Side-chain choices for a minibinder against ribose 5-phosphate isomerase B

A phenylalanine set in a loop, between a threonine and a serine, was the most distinctive residue of the site studied here. The site also included a strand and helices bearing tyrosines, lysines and glutamates. It belonged to ribose 5-phosphate isomerase B from an unclassified member of the Elusimicrobiota.

Target sequence: MIIAISSDHAGYKLKTQLVEILSKEYKIIDFGTFSEESCDYPYYAKKVAEAVQKGESDRGILLCSTGEGMCIVANKFKGIRAGVCFSDETARLLSEHNFANIICFPTRIKINNIEITAELLYKWTKIWLSTKNSDEERHKRRIEQIKLIEEENFK

The binder was a helical miniprotein of 93 residues.

Starting binder sequence: MSKGDYTLEDFIKEVEKFVKENPDLNNLDEKEFRKEFKKFMKKLLKKYGDKIKKVRDSLIYAESAKLAKALLKLGLKQEKITLIYEVAVKELN

Every structure and every effect on binding described here was predicted by computer, and none was measured. Each candidate carried one mutation and was compared with the baseline, meaning the best design up to that point.

The first candidate changed binder Tyr61 to Ser and was a far better predicted binder. The starting design could not be placed reliably on the target. With serine in this loop position, the binder settled into a defined arrangement, and the backbone of Ser61 formed a hydrogen bond with the backbone of target Ile28, a strand residue. Since that bond did not involve the side chain, the likely explanation was that a small residue let the loop approach the strand more easily than a bulky ring did. Ser61 was carried forward.

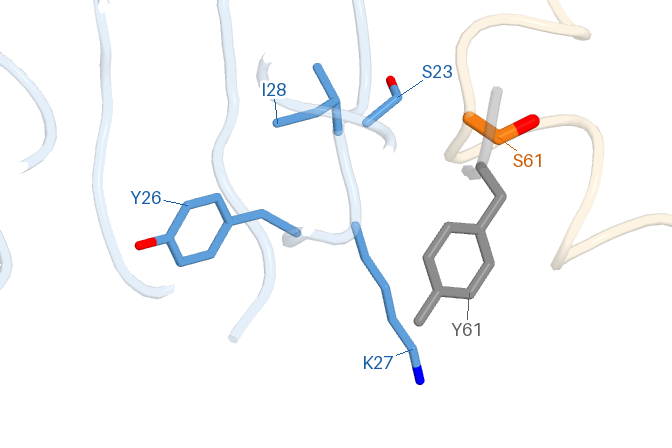
Binder Tyr61 to Ser, with the old side chain in gray, the new one in orange, and target Ser23, Tyr26, Lys27 and Ile28 in blue. Each close-up shows one of several predicted models, with close polar atoms joined by dashes; a bond that most other predictions lack is treated as absent in the text.

In the binder's second helix, Glu30 to Asp made no appreciable difference to the modelled interface. Glutamate had formed a salt bridge with target Lys47, whereas the shorter aspartate hydrogen-bonded to target Tyr43. Binder Glu79 meanwhile lost its backbone hydrogen bond to that tyrosine. The negative charge was preserved, and the exchange of contacts apparently came out even. The baseline kept Glu30.

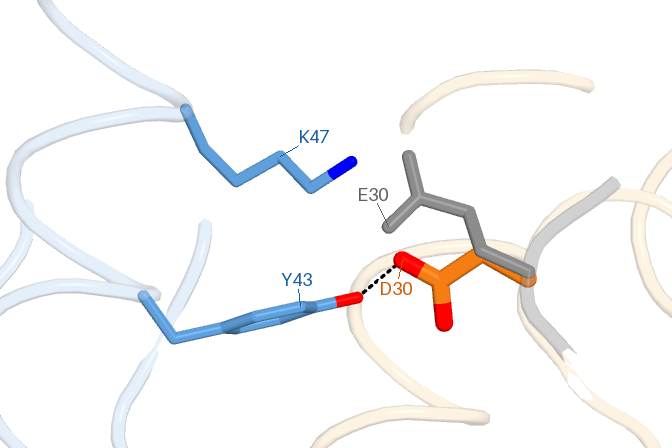
Binder Glu30 to Asp, shown with target Tyr43 and Lys47.

Changing Arg34 to Lys, one turn along the same binder helix, gave a better predicted binder. Both side chains placed a positive charge near target Lys47, so the mutation did not remove that unfavorable pairing. The smaller charged group of lysine may have been easier to accommodate, but the contacts did not explain the gain. Lys34 joined Ser61 in the baseline.

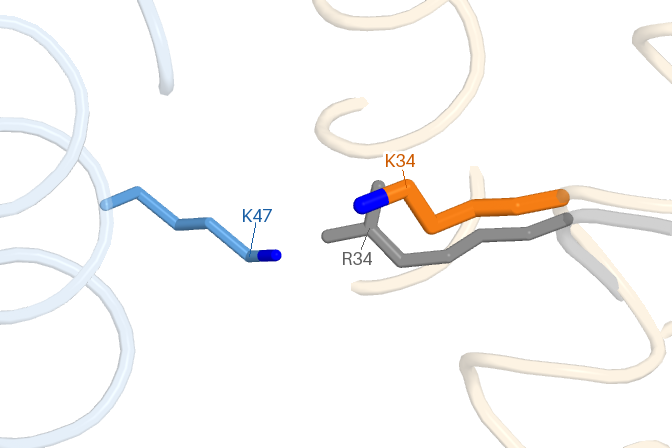
Binder Arg34 to Lys, beside target Lys47.

With Tyr85 to Met in the binder's fifth helix, the modelled interface improved. Old and new residues both rested against target Phe34, the loop phenylalanine. Methionine is flexible and nonpolar, and it may have fitted around the ring more comfortably than a rigid tyrosine could. The gain came even though binder Glu86 now lay near the similarly charged target Glu56. Met85 was carried forward.

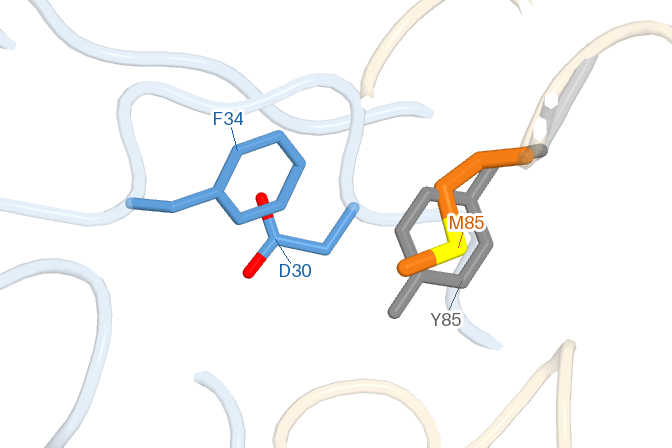
Binder Tyr85 to Met, with target Asp30 and Phe34.

Farther along that helix, binder Lys90 to Arg left predicted binding about level. Arginine reproduced both the salt bridge to target Glu56 and the proximity to the positive target Lys54. Binder Glu86 was no longer close to target Glu56, but this brought no evident benefit. Either basic residue seemed able to serve here, and Lys90 stayed.

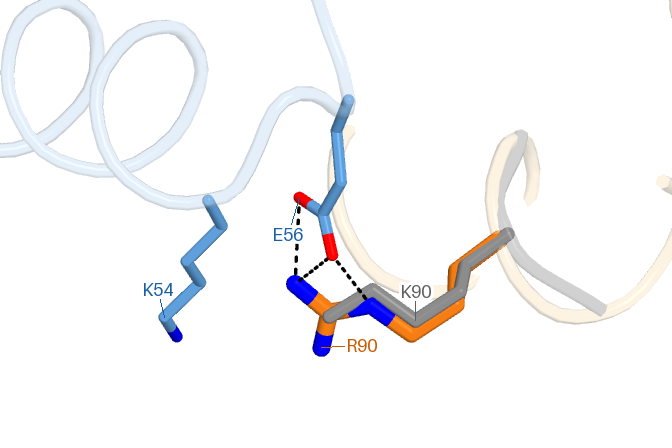
Binder Lys90 to Arg, with target Lys54 and Glu56.

The candidate carrying Ile60 to Phe, in the binder's third helix, was neither a better nor a poorer predicted binder. Isoleucine had leaned on target Lys27 while its backbone bonded to that of target Ile28. Phenylalanine kept these interactions and also reached target Ile2 and Ile29. However, the backbone hydrogen bonds from binder Ser61 to target Ile28 and from binder Ala62 to target Ser23 disappeared. The extra nonpolar contact was probably offset by these losses next door, and Ile60 was retained.

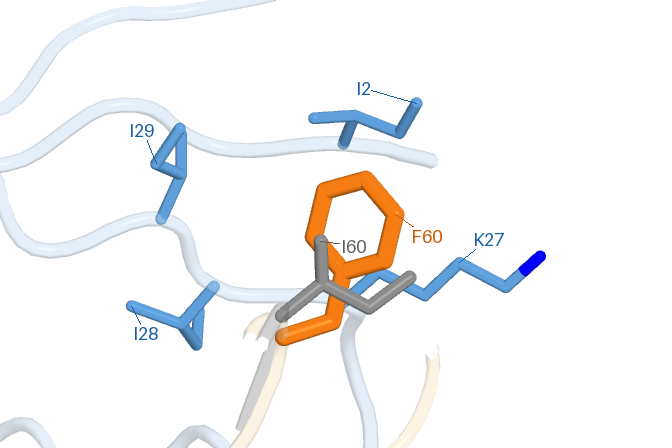
Binder Ile60 to Phe, among target Ile2, Lys27, Ile28 and Ile29.

Mutating binder Glu30 to Trp made the modelled interface deteriorate. The indole ring lay against target Tyr43, and binder Ile60 gained contact with target Ile29, but the salt bridge to target Lys47 was gone. Aspartate had given up that bridge without penalty, so the more likely cause was the loss of negative charge near the target's lysines, perhaps together with the added bulk. The baseline did not change.

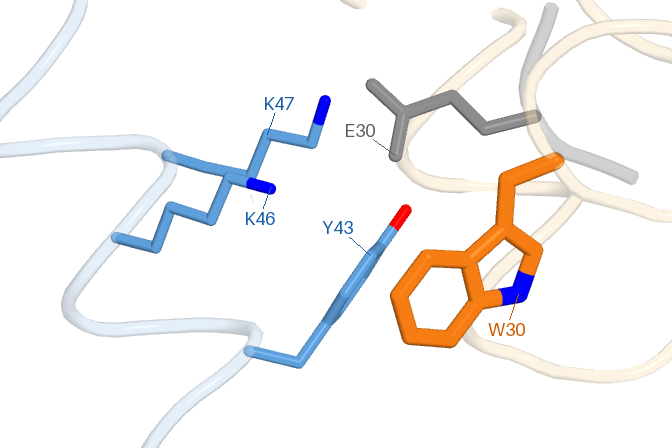
Binder Glu30 to Trp, with target Tyr43, Lys46 and Lys47.

Thr82 to Phe, in the binder's fifth helix, produced a far poorer predicted binder. Threonine had hydrogen-bonded to the backbone of target Phe31 while nestling among target Phe31, Tyr43 and Lys47. With phenylalanine, no dependable binding arrangement emerged, so there were no new contacts to interpret. A large ring with no hydroxyl presumably could neither fit the space nor satisfy the target backbone. Thr82 was kept.

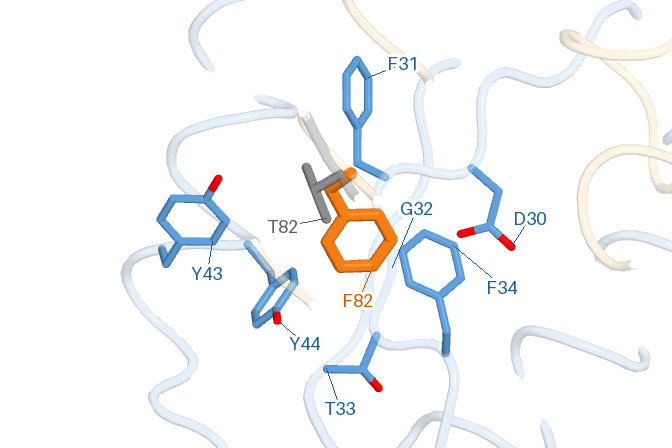
Binder Thr82 to Phe, overlaid on the baseline's pose, with target Asp30 through Phe34, Tyr43 and Tyr44.

Predicted binding was essentially unchanged by Leu59 to Ile in the binder's third helix. Each isomer only grazed target Ile28. Moving the branch point of a side chain so peripheral to the interface apparently mattered little, and the baseline kept leucine.

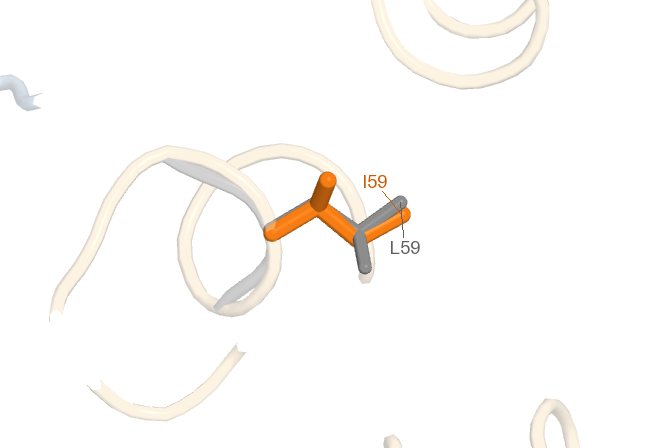
Binder Leu59 to Ile, with no target residue near enough to be drawn.

In the binder's fourth helix, Ala68 to Leu caused the modelled interface to deteriorate sharply. Leucine touched target Phe34, as alanine had, but binder Met85 lost its contact with that ring. This suggested that the methyl group of alanine left room for neighboring side chains to share the phenylalanine, while a larger group crowded them. The mutation was not carried forward.

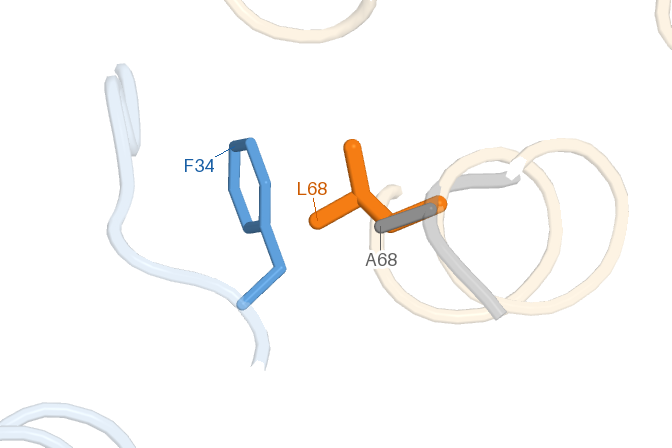
Binder Ala68 to Leu, next to target Phe34.

Shortening binder Leu83 to Val, in the fifth helix, yielded a comparable predicted binder. Both residues made only glancing contact with target Tyr43 and Lys47. Nearby, binder Glu30 gained a hydrogen bond and packing with target Tyr43, and binder Lys34 no longer sat close to target Lys47. These shifts looked favorable but added up to no clear advantage, a reminder that a longer set of contacts need not mean a better design. Leu83 remained.

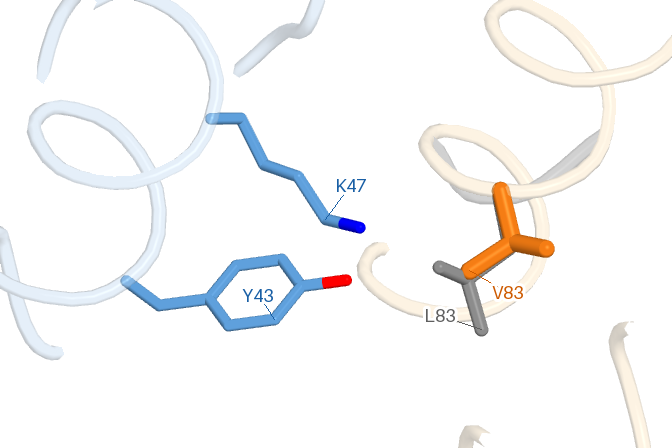
Binder Leu83 to Val, with target Tyr43 and Lys47.

Binder Ala68 to Ile resulted in a poorer predicted binder. Isoleucine maintained contact with target Phe34, but binder Leu72 and Met85 both lost theirs. As with leucine, crowding around the ring was the plausible cause. The contacts did not explain why isoleucine cost less than leucine despite disturbing more of its neighbors. Alanine stayed in the baseline.

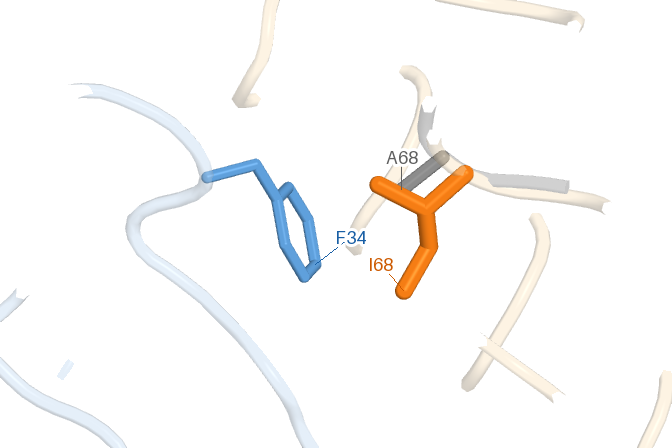
Binder Ala68 to Ile, next to target Phe34.

The candidate with binder Thr82 changed to Tyr was a much poorer predicted binder. In place of threonine's close fit against target Phe31, Tyr43 and Lys47, there was no trustworthy placement of the binder at all. Tyrosine has a hydroxyl, but carries it at the far end of a ring, where it was unlikely to reproduce threonine's short reach to the target backbone. The baseline was left as it was.

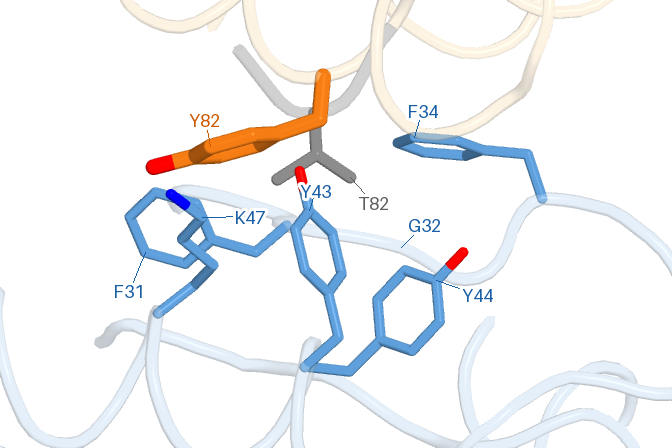
Binder Thr82 to Tyr, with target Phe31, Gly32, Phe34, Tyr43, Tyr44 and Lys47.

Reversing a charge in the binder's first helix, Glu9 to Lys, had no clear effect on predicted binding. Neither side chain made a lasting contact with the target, which probably explained why so large a chemical change was tolerated. Glu9 was retained.

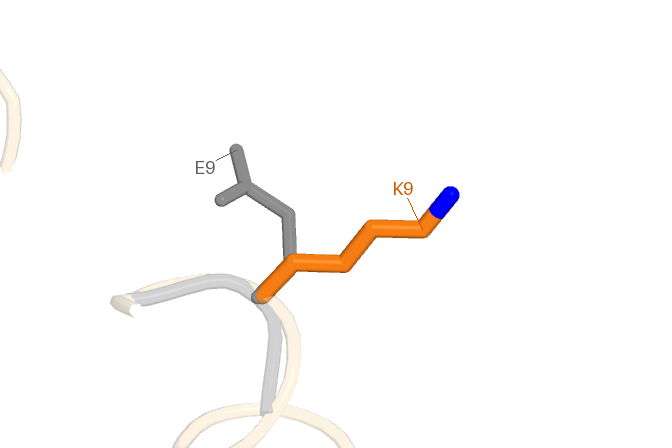
Binder Glu9 to Lys, with no target residue within drawing distance.

When binder Glu30 was changed to Arg, the modelled interface deteriorated greatly. Arginine lay along target Tyr43, but it replaced the salt-bridge partner of target Lys47 with another positive charge. The variants at this position followed an electrostatic order: negative aspartate was tolerated, neutral tryptophan was poorer, and positive arginine was far poorer. The sign of the charge therefore seemed to matter more than any particular bridge. Glu30 stayed.

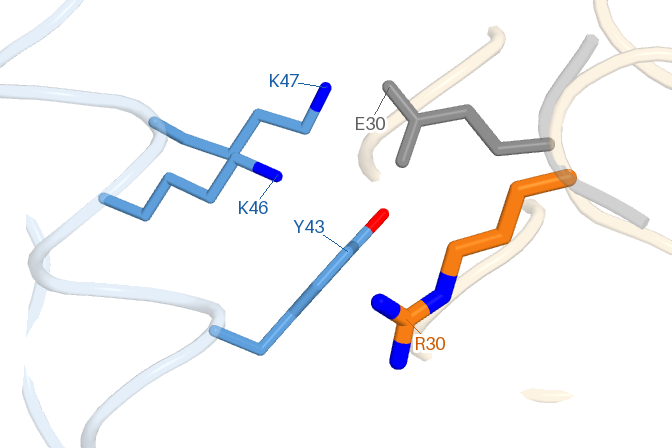
Binder Glu30 to Arg, with target Tyr43, Lys46 and Lys47.

Binder Thr82 to Leu made for a far poorer predicted binder. Leucine's side chain could not supply threonine's hydrogen bond to the backbone of target Phe31, and the complex no longer adopted a well-defined geometry. The difficulty at this position thus extended beyond aromatic rings. Because every replacement was also larger than threonine, the effects of size and hydrogen bonding could not be separated. The baseline kept Thr82.

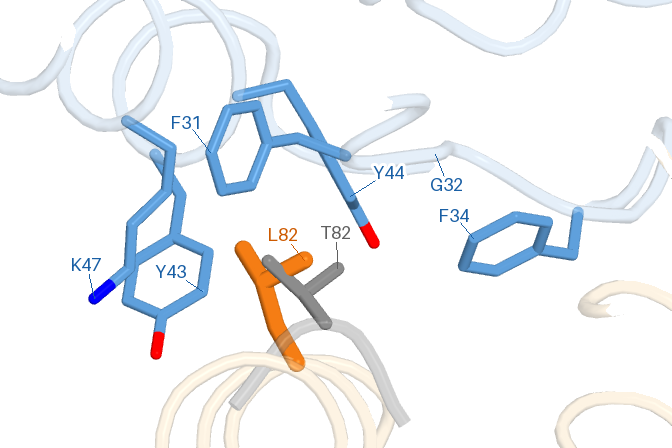
Binder Thr82 to Leu, with target Phe31, Gly32, Phe34, Tyr43, Tyr44 and Lys47.

Near the start of the binder's fifth helix, Glu79 to Leu led the modelled interface to deteriorate. Glutamate had rested against target Tyr43 and made a backbone hydrogen bond to it. Leucine touched both target Tyr43 and Tyr44, but the hydrogen bond was absent. The new side chain may have shifted the local geometry enough to break that bond, at a cost the wider nonpolar contact did not repay. Glu79 was kept.

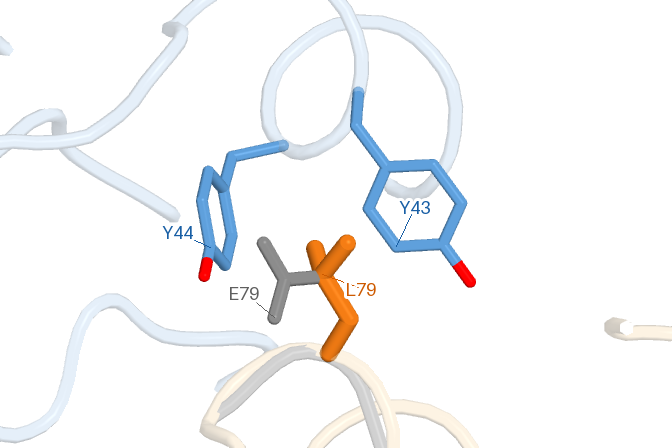
Binder Glu79 to Leu, with target Tyr43 and Tyr44.

The best design of the series combined Tyr61 to Ser, Arg34 to Lys and Tyr85 to Met. It was a far better predicted binder than the start, and its interface was modelled with confidence.

Final binder sequence: MSKGDYTLEDFIKEVEKFVKENPDLNNLDEKEFKKEFKKFMKKLLKKYGDKIKKVRDSLISAESAKLAKALLKLGLKQEKITLIMEVAVKELN

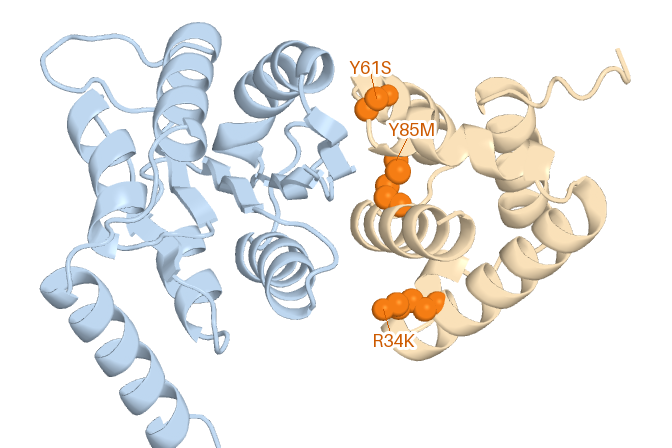
The whole final complex, with the target in pale blue, the binder in pale orange, and the side chains that differ from the start as orange spheres.

The predictions favored a binder that laid its fifth helix across the target's phenylalanine-bearing loop and the adjoining helix. Binder position 82 called for small, hydrogen-bonding threonine. Around target Phe34, the preferred arrangement was a nonpolar cluster of binder Ala68, Leu72, Ile81 and Met85, with a small residue at 68 and flexible methionine ahead of tyrosine at 85. Binder Glu79 engaged target Tyr43. Binder Gln78 hydrogen-bonded to target Phe34 and Ser35, and binder Val89 met target Ile29, although neither was varied.

Along the target strand, the models favored backbone pairing of binder Ile60 and Ser61 with target Ile28, with serine much preferred to tyrosine at 61. Charged residues completed the interface. Binder Glu30 and Glu86 paired with target Lys47, and either acid served at position 30. Either lysine or arginine served at binder position 90, opposite target Glu56, while lysine was preferred to arginine at binder position 34. The predictions argued against bulk at binder positions 68 and 82, against removing or reversing the negative charge at 30, and against trading the hydrogen bond at 79 for more hydrophobic contact.